# Side-chain requirements of a nanobody interface with RimM

The starting design is a 116-residue nanobody modelled against a largely loop-built surface of ribosome maturation factor RimM from Myxococcia. All structures and binding effects described here are computed, and none is measured.

Target sequence: MTRRLTRVGRIARPHGVTGELKVVEEDQSSGGWRRVKEVFVGRSPEEARPMSLCSVRGQGRFVIVALEGISDPERAREFSGLDVFAALEDLPPLSGGARYTGELIGLTVVDLAGKRLGRLSRIFDNGAHDIFVVEENGREHLLPVAGGIFREVDLASGRVIVDVPPGLWEL

Starting nanobody: QVQLVESGGGLVQPRGSLRLSCAASGFTISTSQMSWYRQAPGKEREMVSTIIAMIGYTNYSDSVKGRFTISRDNAKNTVYLHMNSLKPEDTAVYYCNAATLYNDPWGQGTQVTVSS

Computed backbone of the complex, before any changes:
Amino acid sequence: MTRRLTRVGRIARPHGVTGELKVVEEDQSSGGWRRVKEVFVGRSPEEARPMSLCSVRGQGRFVIVALEGISDPERAREFSGLDVFAALEDLPPLSGGARYTGELIGLTVVDLAGKRLGRLSRIFDNGAHDIFVVEENGREHLLPVAGGIFREVDLASGRVIVDVPPGLWEL
Amino acid sequence: QVQLVESGGGLVQPRGSLRLSCAASGFTISTSQMSWYRQAPGKEREMVSTIIAMIGYTNYSDSVKGRFTISRDNAKNTVYLHMNSLKPEDTAVYYCNAATLYNDPWGQGTQVTVSS
């Protein structure tokens, strides 16, 4: 049932009178999701629900989508602010060593000495920054994207190596 | 040998645009976090922007949000800083930095001057 998802965009607002939606694409998605038959829409990967992608076209800085079951602007407005996800298995591989963010979910987070810090459980945007959540024994730690923190992402060993600033997690 | 070489600095008019480049050699940026810092005369070096090159996640200082964009080309092993709507307070030496397993290499910097 649960598929591994990666965020590919966010719904900004309704477009037109037939229920279409303006989507701001995730910069790192490369647009490959536009050809999938199914997307998942919600506030998080856990809350997202599958929806058939009926049509997709670019328009300036937006991508205009039609989703099955949304045929008027009032219905479309209910989707404003929600994220659009795609299943990793439906997406083409990225080039140049790039990876979808969903591929990092579940990796072990370690420090420079190799000490396990936890598991990368989710990534979210708090409106200002992307935040990585590292979970260990039911406790969550927030790891912001700041310079000098991420030392290596090693998919072969299933690890993300970080250098956590002193005091960050004592707060 | 690990090396970062910045380029693209110069003199620009207010509200102008500039693109900085940082070419990396001796390591592969796609597994690392790459950053731009700047230092104006008499001030401490401050982070401008950062990117986790593998997945493209970025962060920006409040002073540049909406005006600057960091990007990378993993195939060219290069990081960019696209600077728009430049202001005199953006005048500084801009440095590229990498966070690797082994070290935190820095470039020698490139001067950006926004005329007043």

Residues are numbered sequentially along each chain, without an antibody scheme. The binder's CDR2 lays Ile52, Met54, Ile55 and Tyr57 across a hydrophobic patch that includes target Leu104, Phe132, Val145, Phe150 and Val153. In CDR1, Gln33 hydrogen-bonds to the backbone of the target loop running from Ala146 to Phe150. CDR3 sets Leu101 against target Glu152 and Ile161, and pairs Asp104 with target Arg151. This design is the first incumbent, the best so far, from which mutants are made and against which they are judged.

## 1. M54F and T100Y

The M54F/T100Y mutant is predicted to lose much of its affinity. In the incumbent, Met54 rests against target Arg99, Val153 and Leu155, while the backbone of binder Thr100 bonds to target Arg151. The mutant cannot be placed reliably, so its contacts are unknown. A rigid ring may fit poorly where flexible methionine lies, although either mutation could be responsible.

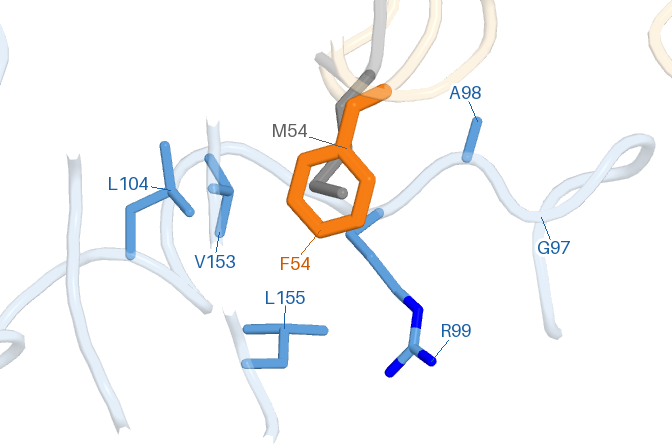
M54F, with the old side chain in gray, the new one in orange, and target residues including Arg99, Val153 and Leu155 in blue. Each close-up shows one of several predicted models, with close polar atoms joined by dashes; the text counts only contacts that most of the models share.

## 2. Q33T and A99R

With Q33T and A99R, computed affinity for the target decreases sharply. Binder Gln33 bonds to the backbone of target Ala146, Ile149 and Phe150, whereas the shorter threonine reaches only Phe150. In CDR3, the new Arg99 gains a hydrogen bond to target Gly148 and a salt bridge with target Asp163, but also sits close to the target's positive Arg151. Lost loop bonds and charge repulsion plausibly outweigh these gains.

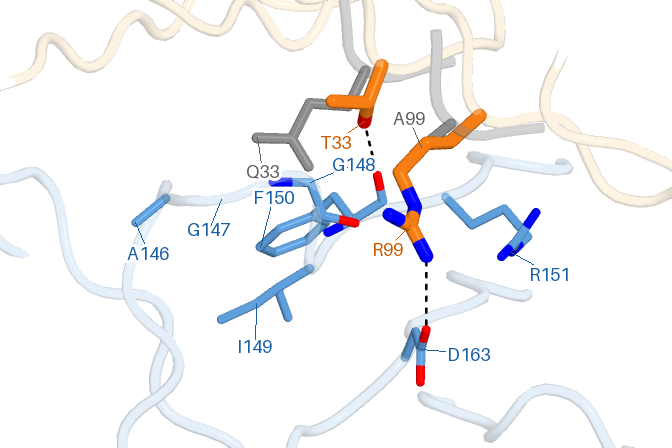
Q33T and A99R beside target Ala146 through Arg151 and Asp163.

## 3. S30R and T50L

If S30R and T50L are made, binding is expected to be far poorer. Binder Ser30 lies against target Gly97, and binder Thr50 against target Val145 and Ala146. No dependable arrangement emerges for the mutant. Both mutations enlarge a small residue already touching the target, which makes crowding a reasonable inference.

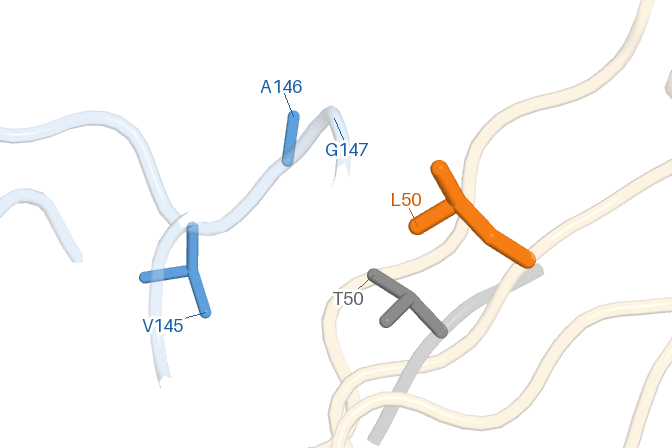
T50L near target Val145, Ala146 and Gly147.

## 4. I55V and N59K

The modelled affinity of the I55V/N59K mutant appears far lower than the incumbent's. Binder Ile55 contacts target Leu104 and Phe132, while binder Asn59 meets target His129 and bonds to the backbone of Val145. Valine shortens a hydrophobic side chain, and lysine replaces a compact amide with a long, charged group. Either could matter, but the mutant's placement is too uncertain to tell.

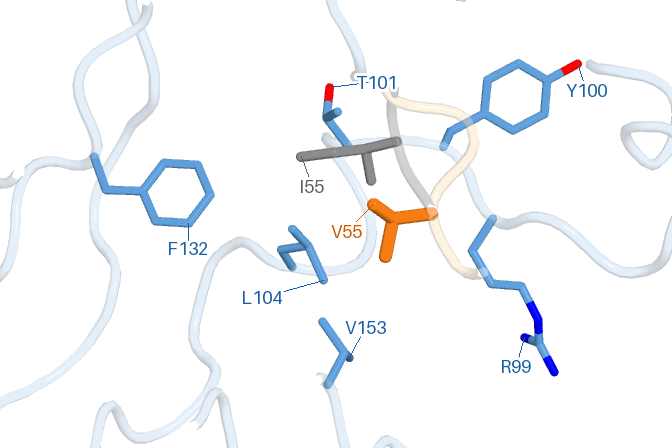
I55V among target Thr101, Leu104 and Phe132.

## 5. Y57N and L101M

The binder carrying Y57N and L101M suffers a large loss of predicted affinity. Its original Tyr57 spreads over target Gln28, Thr101, Ile123, Asp130 and Phe132, and its Leu101 touches target Glu152 and Ile161. With no trustworthy model of the mutant complex, the loss cannot be divided between the CDR2 and CDR3 changes.

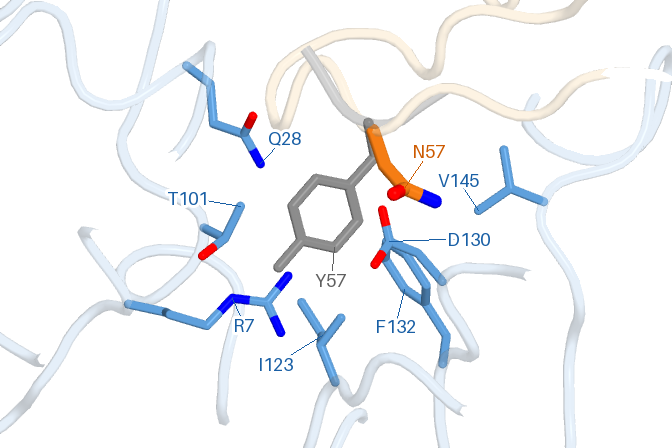
Y57N, overlaid on the incumbent's pose, with target Gln28, Thr101, Asp130 and Phe132.

## 6. I52Y and T100E

Computed affinity falls steeply for the I52Y/T100E mutant. Binder Ile52 sits among target Phe132, Val145 and Phe150, a nonpolar setting that may accommodate neither tyrosine's bulk nor its hydroxyl. Binder Thr100 holds target Arg151 through its backbone, so a glutamate side chain there need not point toward the positive charge. Both readings are tentative, since the mutant finds no clear binding position.

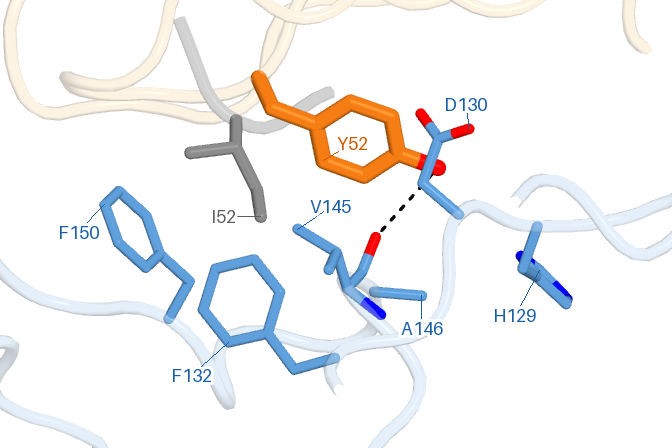
I52Y with target Phe132, Val145 and Phe150.

## 7. Q33M and N59L

Introducing Q33M and N59L is predicted to make binding much poorer. Each mutation removes a binder amide that bonds to target backbone, Gln33 at Ala146, Ile149 and Phe150, and Asn59 at Val145. The mutant's geometry is unresolved, but the replacements are similar in size to the originals, suggesting that filling the space does not substitute for hydrogen bonding.

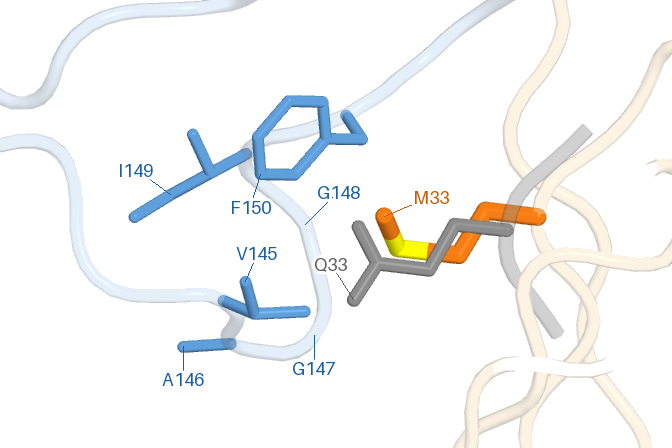
Q33M alongside the target loop from Val145 to Phe150.

## 8. I55L and N103T

Compared with the incumbent, the I55L/N103T mutant has a far lower modelled affinity. Binder Asn103 only grazes target Arg151, whereas binder Ile55 is seated against target Leu104 and Phe132. Suspicion therefore falls on leucine's different branching, though the mutation is not isolated and no credible complex is available to check.

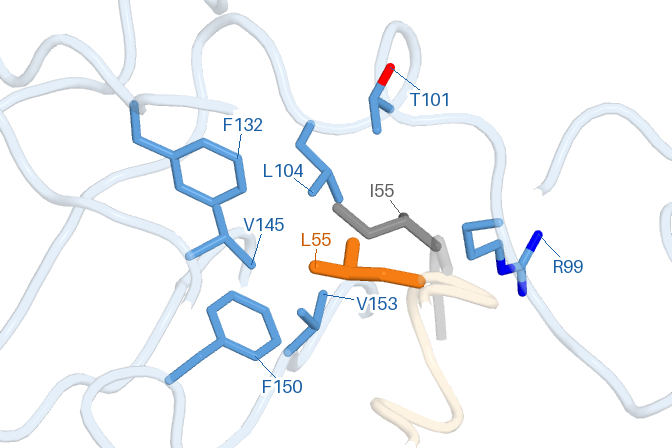
I55L near target Leu104, Phe132 and Val153.

## 9. S35G and L101V

The S35G/L101V mutant loses predicted affinity, and the starting design remains the incumbent. Binder Val101 keeps leucine's contacts with target Glu152 and Ile161, while binder Gly35 gives up serine's faint touch on target Gly147. Elsewhere, binder Gln33 loses its bond to target Ala146, and binder Thr50 parts from target Val145 and Ala146. The cost may thus be indirect, arising from a looser seat on this loop.

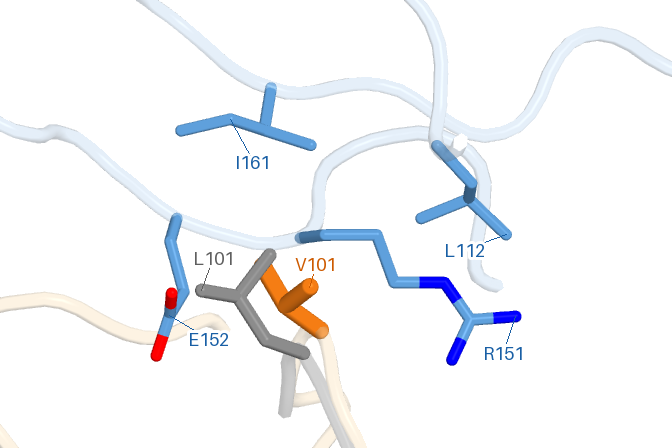
L101V with target Leu112, Arg151, Glu152 and Ile161.

## 10. S35L and Y57P

With S35L and Y57P, computed affinity increases, and both mutations pass into a new incumbent. Binder Leu35 packs against target Gly147, which serine merely brushes. Binder Pro57 trades tyrosine's broad footprint for contact with target Asp27. Nearby, the backbones of binder Ile55 and Thr58 gain hydrogen bonds to target Gln28 and Asp130, respectively.

Some contacts lapse, including binder Ser30 with target Gly97 and binder Thr50 with target Val145. Proline may favor a useful CDR2 conformation, and leucine may fill spare room, but this pair does not separate their contributions.

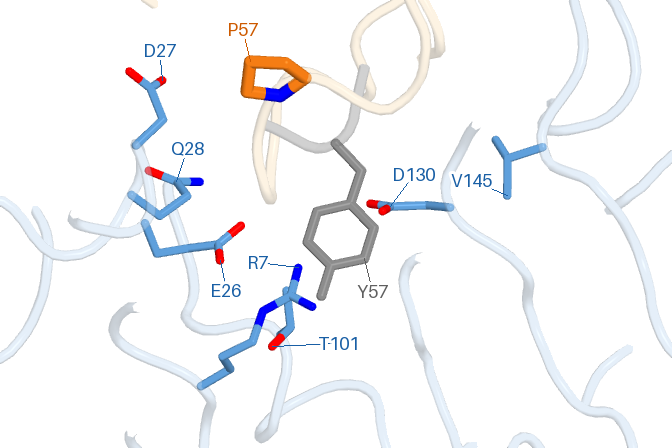
Y57P beside target Asp27, Gln28, Thr101 and Asp130.

## 11. G56Y and N59T

If G56Y and N59T are added, binding is expected to be much poorer. In the incumbent, Gly56 scarcely meets target Gln28, and Asn59 leans on target His129. The mutant has no well-defined placement. Glycine permits backbone angles that other residues resist, which may matter next to the binder's Pro57, although the lost amide at position 59 could also contribute.

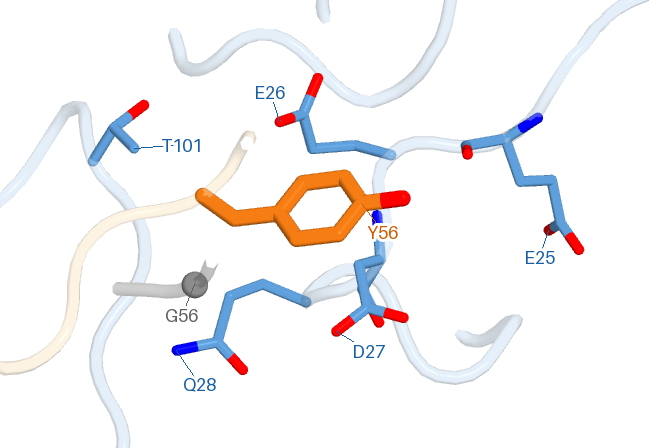
G56Y, overlaid on the incumbent's pose, with target Glu25 through Gln28 and Thr101.

## 12. I55F and T58N

The predicted affinity of the I55F/T58N mutant is lower than the incumbent's. Binder Phe55 keeps target Thr101 and Leu104 and adds Arg99, Tyr100, Val153 and Leu155, but leaves Phe132, and its backbone bond moves from target Gln28 to Thr101. Binder Asn58 still bonds to target Asp130, yet lacks threonine's packing against Asp130 and Val145. A wider footprint seemingly fails to repay the contacts given up at target Phe132 and Val145.

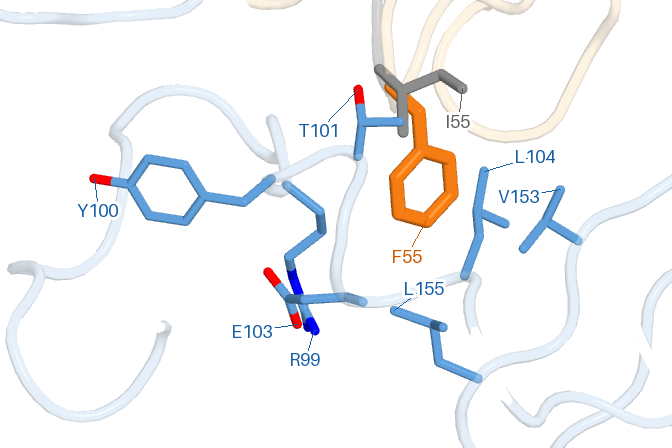
I55F among target Arg99, Tyr100, Leu104, Val153 and Leu155.

## 13. T31P and L35S

The T31P/L35S mutant is predicted to gain affinity and becomes the incumbent, retaining Pro57 and restoring Ser35. Binder Pro31 preserves threonine's backbone bond with target Val153. Proline has no amide hydrogen, so it presumably accepts this bond through its carbonyl while its ring steadies CDR1.

Binder Ser35 again only skims target Gly147, but binder Gln33 now packs there and bonds to target Ile149, and binder Ser30 bonds to target Gly97. In CDR2, Pro57 leaves target Asp27 and Thr58 leaves target Asp130. A better-seated CDR1 could explain the gain, though neither mutation can claim it alone.

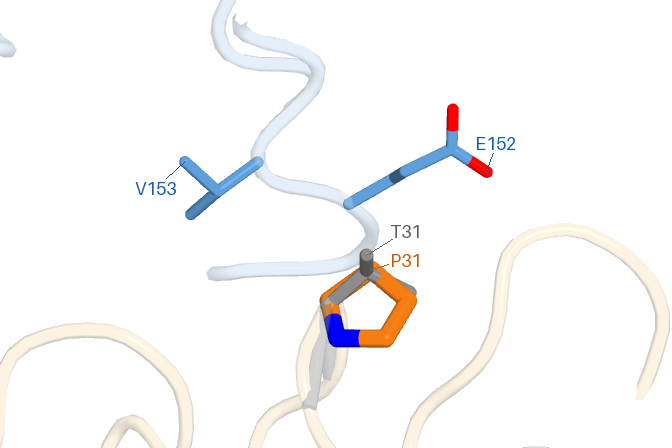
T31P next to target Glu152 and Val153.

## 14. L101F and D104E

Modelled affinity decreases greatly with L101F and D104E. Binder Phe101 contacts target Ile161 as leucine does, and binder Glu104 retains the salt bridge with target Arg151 while adding some packing. These contacts do not explain so large a loss.

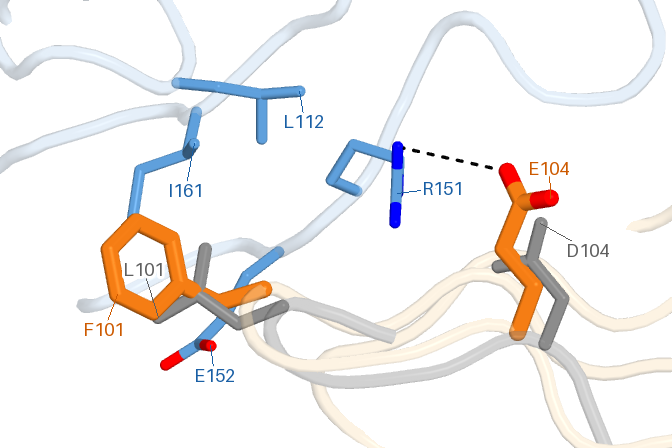
L101F and D104E with target Leu112, Arg151, Glu152 and Ile161.

## 15. M54I and G56D

Making M54I and G56D is expected to leave binding far poorer. Binder Met54 shares a backbone bond with target Arg99 and lies against Val153 and Leu155, while binder Gly56 has no stable target contact. The mutant cannot be positioned with confidence. Isoleucine, like phenylalanine, may lack methionine's adaptable shape, and aspartate, like tyrosine, may disturb a turn suited to glycine.

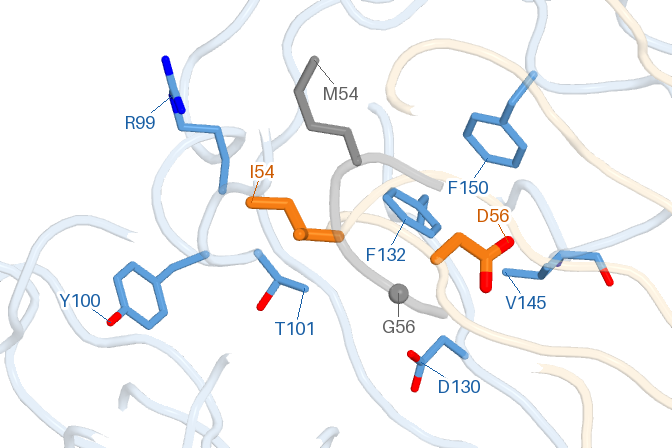
M54I and G56D, overlaid on the incumbent's pose, with target Arg99, Thr101, Asp130 and Phe132.

## What the target favors

The best design overall differs from the start by T31P and Y57P. It is predicted to bind better, and its interface is modelled with moderate confidence.

Final nanobody: QVQLVESGGGLVQPRGSLRLSCAASGFTISPSQMSWYRQAPGKEREMVSTIIAMIGPTNYSDSVKGRFTISRDNAKNTVYLHMNSLKPEDTAVYYCNAATLYNDPWGQGTQVTVSS

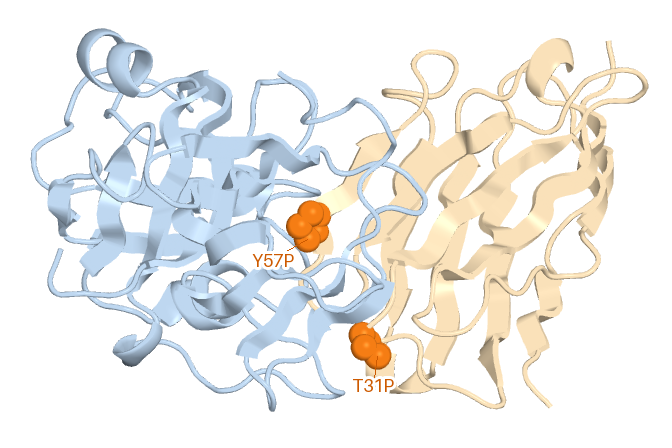
The final complex, with the target in pale blue, the binder in pale orange, and the T31P and Y57P side chains as orange spheres.

The predictions favor a hydrophobic CDR2, with Ile52, Met54 and Ile55 covering the patch formed by target Leu104, Phe132, Val145, Phe150, Val153 and Leu155. Around it, they favor amides at binder positions 33 and 59 to bond with the target backbone from Val145 to Phe150. In CDR3, the preferred arrangement has Leu101 on target Ile161, with a small Ala99, the Thr100 backbone and an acidic Asp104 meeting target Arg151. Proline suits binder position 31, where the backbone makes the bond, and position 57, where it finally rests against target Thr101, Asp130 and Phe132.

The predictions disfavor mutants that enlarge binder residues 30, 50 or 52, replace Gly56, remove either amide, or bring positive charge near target Arg151. Even conservative exchanges at binder positions 54, 55, 101 and 104 accompany computed losses. Because every mutant carries paired mutations, these preferences for individual positions remain inferences.